The surface of 3-hydroxyanthranilate 3,4-dioxygenase covered by this antibody Fv was a patchwork of β-strands and loops. It presented aromatic and aliphatic side chains, charges of both signs, and stretches of exposed backbone available for hydrogen bonding. All the interfaces here were generated by a model, and the effects on binding were predicted from them rather than measured.

Target sequence: MSDTQIIRSAEFIASRAWGALDIANMNGITVRLHWTNQPYTWHINDGEEVFAVMDGEVEMHYRENGEEHIVRLKSGDIFYAGIGTEHVAHPCGEARILVIEKEDSV

Starting design: VH: EVQLVESGAEVKKPGSSVKVSCKASGGSFFNSVFSWVRQAPGQGLEWMGRIIVPEGKTRYAQKFQGRVTITADESTSTAYMELSSLRSEDTAVYYCARHSENIPGIAMAYWGQGTTVTVSS VL: QSALTQPASVSGSLGQSVTISCTGTSSDVRLILVVSWYQQHPGKAPNLMIYDTNRQSGVSNRFSGSKSGNTASLTISGLQAEDEADYYCSSLARGNKIVFGGGTKLTVL

Binder residues are marked HC for heavy chain or LC for light chain, numbered sequentially along each, and unmarked residues belong to the target. Each trial changed the running best, which at first was the starting design.

The first trial, HC I52V, shortened a CDR-H2 isoleucine that rested against Tyr40 and Val106. The mutation was predicted to be strongly deleterious, and the model could not settle on a bound arrangement. Valine is only one carbon smaller, so the extra reach of isoleucine probably mattered for filling this space.

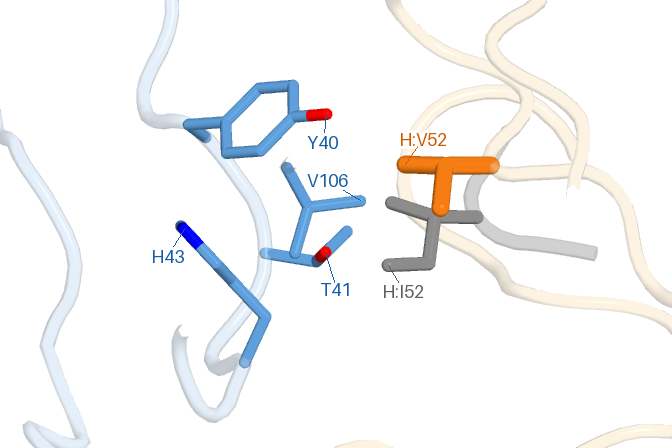
HC I52V is shown with the old side chain in gray, the new one in orange, and target residues Tyr40, Thr41, His43 and Val106 in blue. Throughout, dashed lines are the polar contacts of just the one model drawn; the text counts only contacts that most of the models share.

LC N96L replaced a CDR-L3 asparagine that hydrogen-bonded to the backbone of Ile44 and lay against Asp46. By the model, this variant was far less likely to bind. It had no reliable placement, possibly because leucine, though similar in size, offers a backbone polar group no hydrogen-bonding partner.

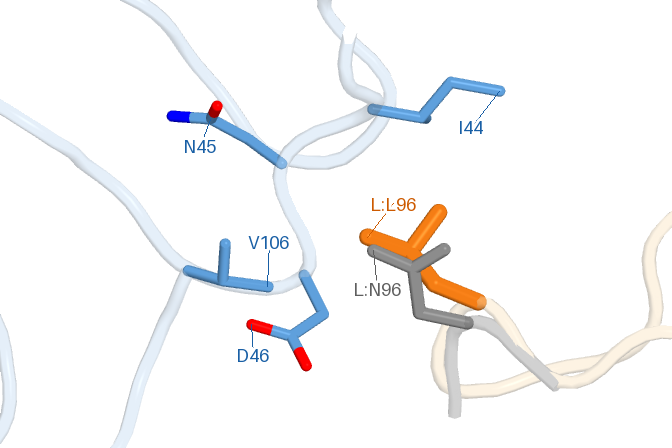
LC N96L is overlaid on the earlier design's pose, beside Ile44, Asn45, Asp46 and Val106.

In CDR-H1, HC F30N put a small amide in place of a ring that touched Arg16, Ala17, Trp18 and Gln38. It was predicted to destabilize the complex severely. No trustworthy structure emerged, but asparagine presumably could not cover the broad patch that phenylalanine had occupied.

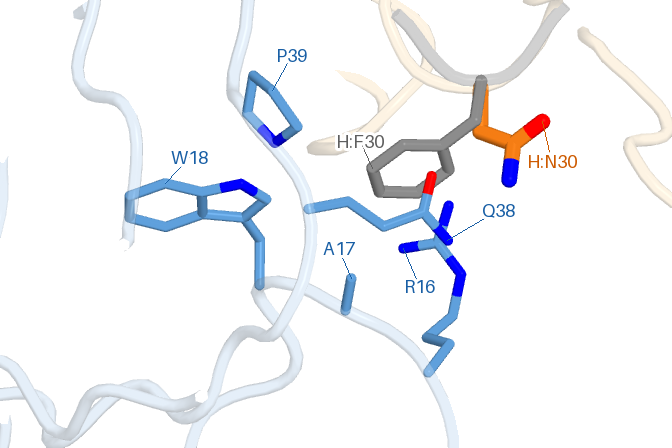
HC F30N is superimposed on the earlier pose near Arg16, Ala17, Trp18 and Gln38.

LC N96W returned to the asparagine beside Ile44 and Asp46, this time with tryptophan. Predicted binding weakened sharply, and the binder's position was uncertain. Taken with the leucine result, this suggested that the site suited a compact polar group able to approach the target's backbone.

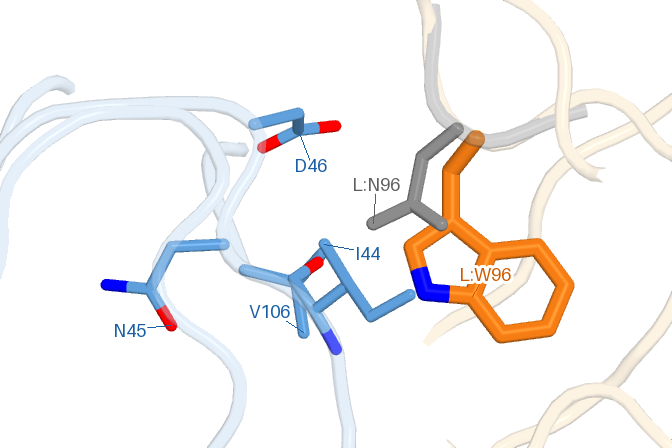
LC N96W is laid onto the earlier pose with Ile44, Asn45, Asp46 and Val106.

HC S32A removed the hydroxyl from a CDR-H1 serine that only grazed Thr41. The mutation was predicted to be deleterious and gave no dependable pose. So slight a contact did not explain the loss, although the hydroxyl may have helped shape the loop.

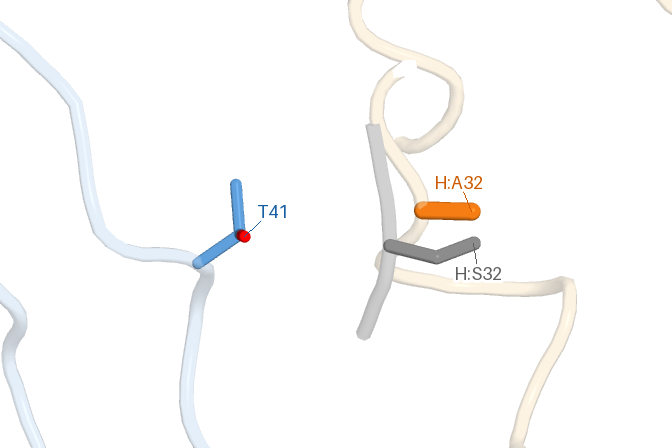
HC S32A appears next to Thr41.

HC F30Q tried glutamine in place of the ring lying on Arg16, Ala17, Trp18 and Gln38. The model rated binding much less likely and could not place the Fv with confidence. Like asparagine, this longer amide apparently made a poor substitute for a flat nonpolar face.

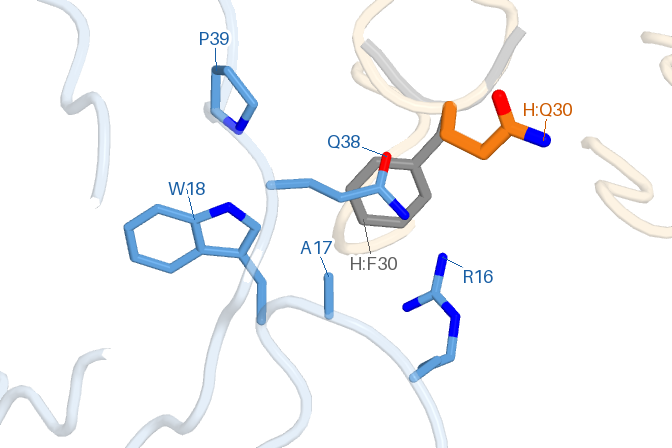
HC F30Q is overlaid on the earlier pose beside Arg16, Ala17, Trp18 and Gln38.

HC N31R lengthened a CDR-H1 residue whose side chain hydrogen-bonded to the backbones of Pro39 and Tyr40, while its own backbone bonded to Thr41. This was predicted to strengthen binding, and the variant became the running best. Arginine kept the bonds to Tyr40 and Thr41 and now packed against Pro39, and HC Val53 gained a backbone hydrogen bond to Arg16. The likely advantage was a long side chain that could supply both packing and a hydrogen-bond donor.

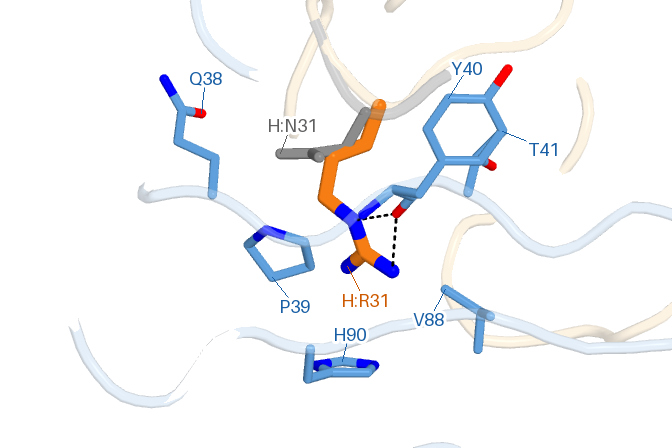
HC N31R is shown among Gln38, Pro39, Tyr40 and Thr41.

HC V53D introduced a carboxylate at the CDR-H2 valine whose backbone had just engaged Arg16. The predicted effect was highly deleterious, with no well-defined complex. A nearby arginine does not guarantee a salt bridge, and the valine side chain may instead have been supporting its own loop.

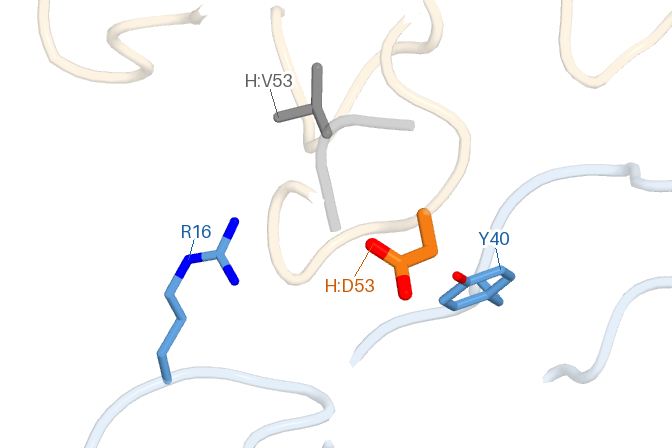
HC V53D is superimposed on the earlier pose near Arg16 and Tyr40.

HC G56L added a side chain at a CDR-H2 glycine that had no consistent contact with the target. It was predicted to stabilize the complex and was carried forward alongside HC N31R. The leucine settled against Arg16, plausibly using the hydrocarbon stem that lets arginine serve as a packing partner despite its charge.

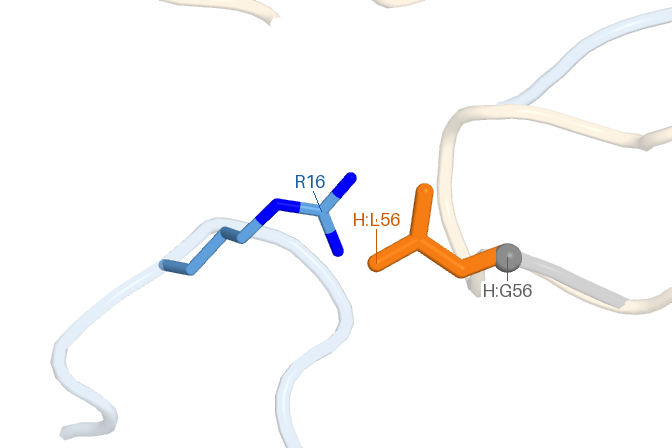
HC G56L is drawn with Arg16.

HC K57I exchanged a CDR-H2 lysine that formed a salt bridge with Glu101, hydrogen-bonded to the Ser105 backbone and touched Val106, while sitting near the like charge of Arg32. Binding was predicted to weaken greatly, and no reliable pose remained. Losing the amine's polar contacts probably outweighed any relief from repulsion.

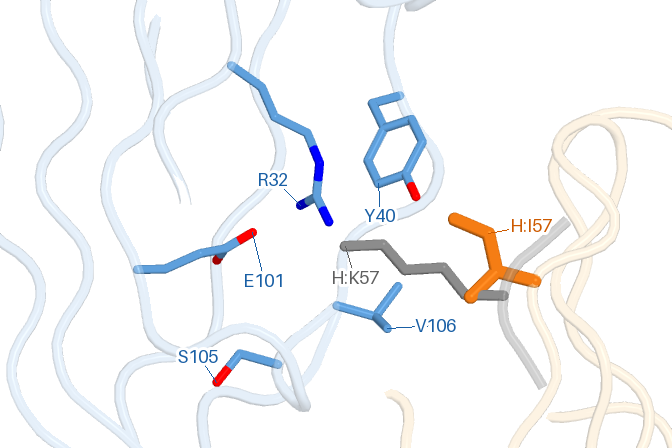
HC K57I appears with Arg32, Glu101, Ser105 and Val106.

In CDR-H3, HC H99N replaced a histidine that made no steady contact across the interface. The mutation was predicted to be strongly beneficial and joined the running best. Asparagine hydrogen-bonded to Thr41, and other contacts appeared: the HC Asn102 backbone bonded to Arg63, HC Ile106 met Ile44, and LC Leu33 met Ile83. In exchange, HC Ile52 left Tyr40, and the salt bridges from HC Lys57 to Glu101 and HC Arg59 to Asp46 were lost. The smaller residue may have let the Fv seat differently, so the gain need not have come from one bond.

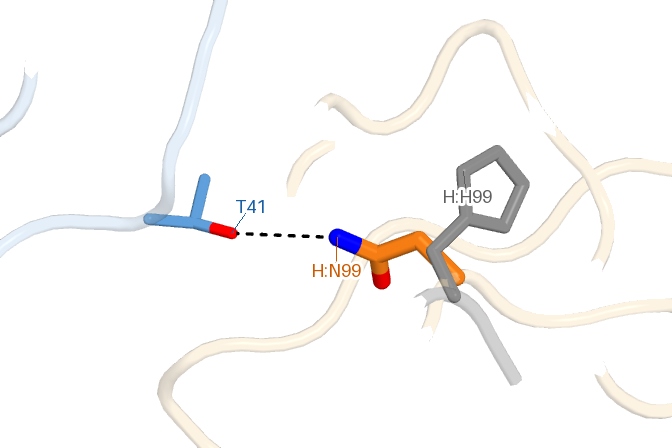
HC H99N is shown beside Thr41.

HC K57Y altered the lysine that still bonded to the Ser105 backbone and lay against Val106, close to Arg32. The variant was far less likely to bind, by the model. Tyrosine retained the Val106 contact but lost the hydrogen bond, while HC Ile52 shifted from Val106 to Tyr40. Because the Glu101 bridge was already absent, the two substitutions here pointed to the Ser105 bond, or lysine's slender flexibility, as the feature that mattered.

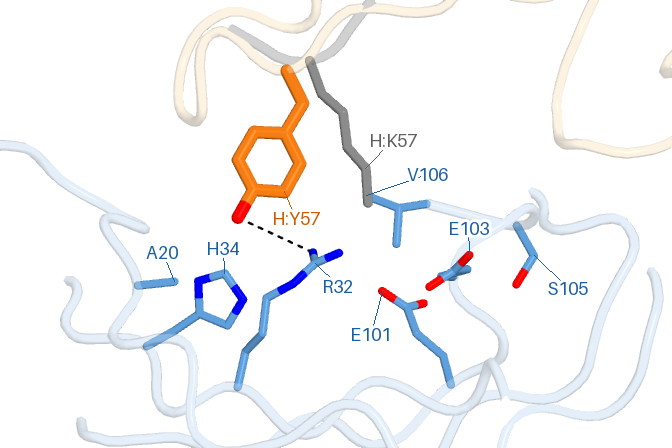
HC K57Y is drawn near Arg32, Glu101, Ser105 and Val106.

HC F30G stripped away the ring that now covered Ala17, Trp18 and Gln38. This was predicted to weaken binding. Glycine made no lasting contact, and although a few contacts formed elsewhere, HC Glu55 lost its packing on Tyr40 and HC Lys57 its packing on Val106. All three replacements were consistent with a need for the ring, though glycine's milder penalty arose in a different background and was not directly comparable.

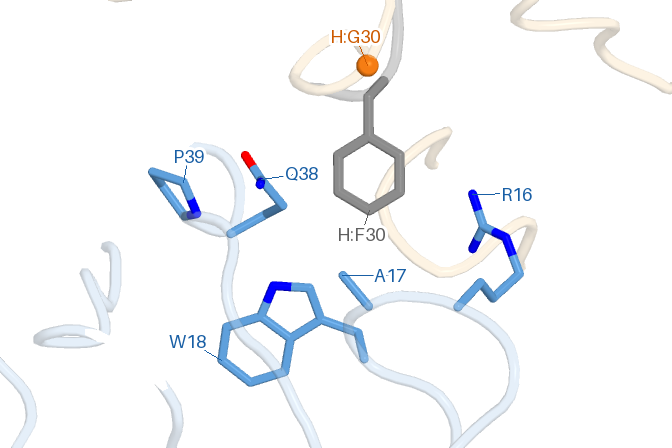
HC F30G appears beside Arg16, Ala17, Trp18 and Gln38.

LC Y51E changed a framework tyrosine that both leaned on Glu86 and hydrogen-bonded to it. A large destabilization was predicted. The new glutamate formed a salt bridge with Arg63 but also sat close to the negative Glu86, and HC Asn102 lost its bond to Arg63, among other shifts. Repulsion and the missing tyrosine contacts probably cost more than the new ion pair returned.

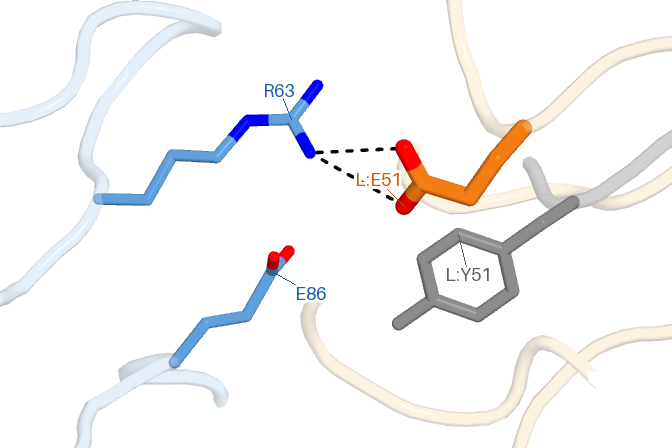
LC Y51E is shown with Arg63 and Glu86.

HC P104E replaced the CDR-H3 proline nestled against Trp42, His43, Ile44 and Glu86. It was predicted to be severely deleterious. Glutamate nevertheless kept all four contacts, hydrogen-bonded to the Ile44 backbone and bonded through its own backbone to Glu86, although HC Ile106 lost touch with Ile44. The contacts alone did not account for so large a penalty. Loss of proline's rigidity, or an acid placed near Glu86, might have been responsible.

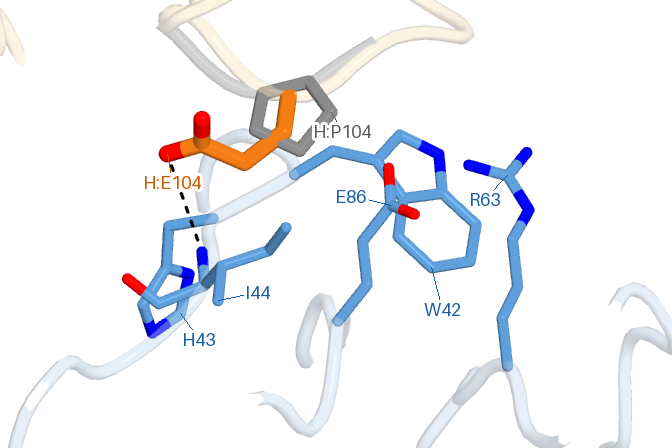
HC P104E is drawn among Trp42, His43, Ile44, Arg63 and Glu86.

HC R31E reversed the charge of the arginine that lay along Pro39 and bonded to the Tyr40 backbone and to Thr41. By the model, binding became less likely. Glutamate preserved the Pro39 packing and the main-chain bond to Thr41, but the Tyr40 bond disappeared, and added packing in CDR-H2 did not compensate. A plausible cause was that a carboxylate cannot donate a hydrogen bond to a backbone carbonyl.

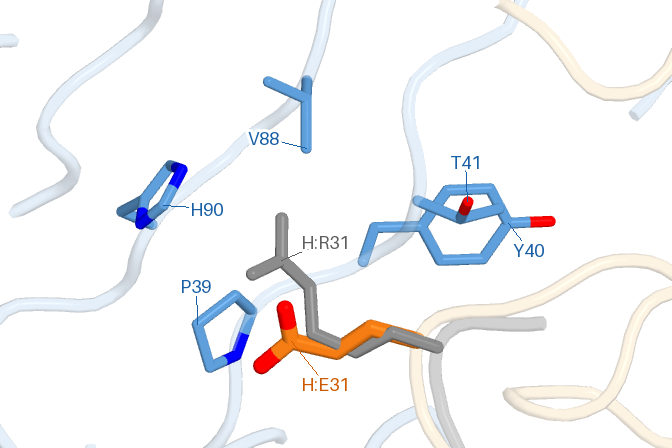
HC R31E appears near Pro39, Tyr40, Thr41, Val88 and His90.

LC R30Y put an aromatic ring in place of a CDR-L1 arginine that merely brushed Asp46. The mutation was predicted to be neutral and was not kept. Tyrosine made equally little contact, suggesting that neither side chain contributed much at this edge of the interface.

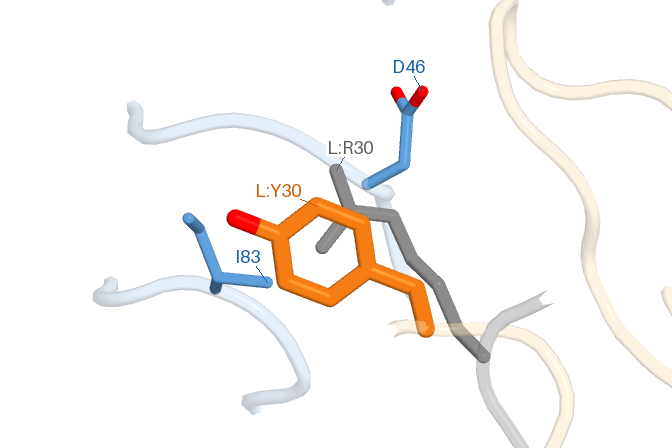
LC R30Y is shown with Asp46 and Ile83.

HC R31Y substituted tyrosine for the arginine contacting Pro39, Tyr40 and Thr41. It was predicted to destabilize the complex. Tyrosine held on to Pro39 and Thr41 and found a hydrogen bond to Gln38, but lost the one to the Tyr40 backbone. HC Phe30 also lost Ala17, and HC Asn99 its bond to Thr41. Of the four residues seen here, only arginine combined Pro39 packing with the Tyr40 bond, which may explain its advantage.

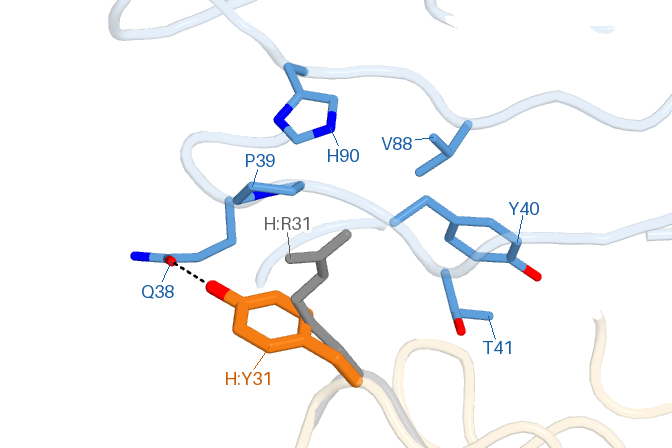
HC R31Y is drawn beside Gln38, Pro39, Tyr40 and Thr41.

The best design overall carried HC N31R/G56L/H99N. Its interface was modelled with confidence, and it was predicted to be far more likely to bind than the start.

Final design: VH: EVQLVESGAEVKKPGSSVKVSCKASGGSFFRSVFSWVRQAPGQGLEWMGRIIVPELKTRYAQKFQGRVTITADESTSTAYMELSSLRSEDTAVYYCARNSENIPGIAMAYWGQGTTVTVSS VL: QSALTQPASVSGSLGQSVTISCTGTSSDVRLILVVSWYQQHPGKAPNLMIYDTNRQSGVSNRFSGSKSGNTASLTISGLQAEDEADYYCSSLARGNKIVFGGGTKLTVL

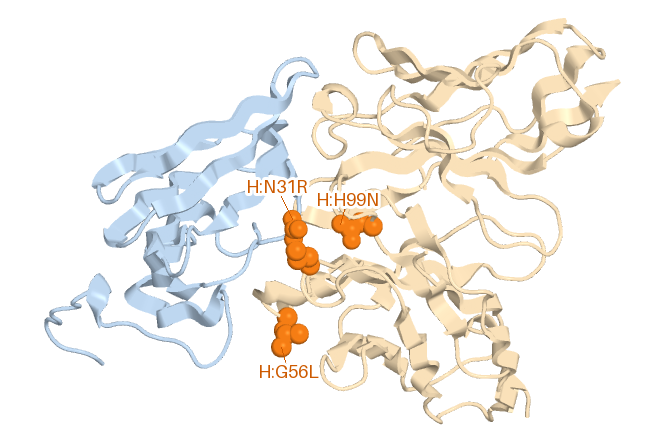
The whole final complex is shown with the target in pale blue, the binder in pale orange, and the side chains that differ from the start as orange spheres.

The predictions favored a binder that followed the target's Gln38 to Asp46 stretch with both close packing and hydrogen bonds. That meant an aromatic ring at HC 30 against Trp18 and Gln38, a long hydrogen-bond donor, arginine, at HC 31, a small amide at HC 99 for Thr41, and proline at HC 104. In CDR-H2 they favored isoleucine at HC 52 against Val106, valine at HC 53, leucine at HC 56 against Arg16, and lysine at HC 57 reaching the Ser105 backbone. Salt bridges from HC Glu55 to Arg32, HC Arg59 to Asp104 and HC Glu74 to Arg16 were also modelled, but never tested by mutation. The light chain fared best with tyrosine at LC 51 facing Glu86 and a compact polar residue at LC 96, whereas LC 30 accepted arginine or tyrosine.

The predictions disfavored acids at HC 31, HC 53, HC 104 and LC 51, smaller side chains at HC 30, HC 32 and HC 52, and aliphatic or aromatic replacements at HC 57 and LC 96. Across these positions, a new hydrogen bond or salt bridge did not by itself improve predicted binding when it displaced a side chain that already fitted.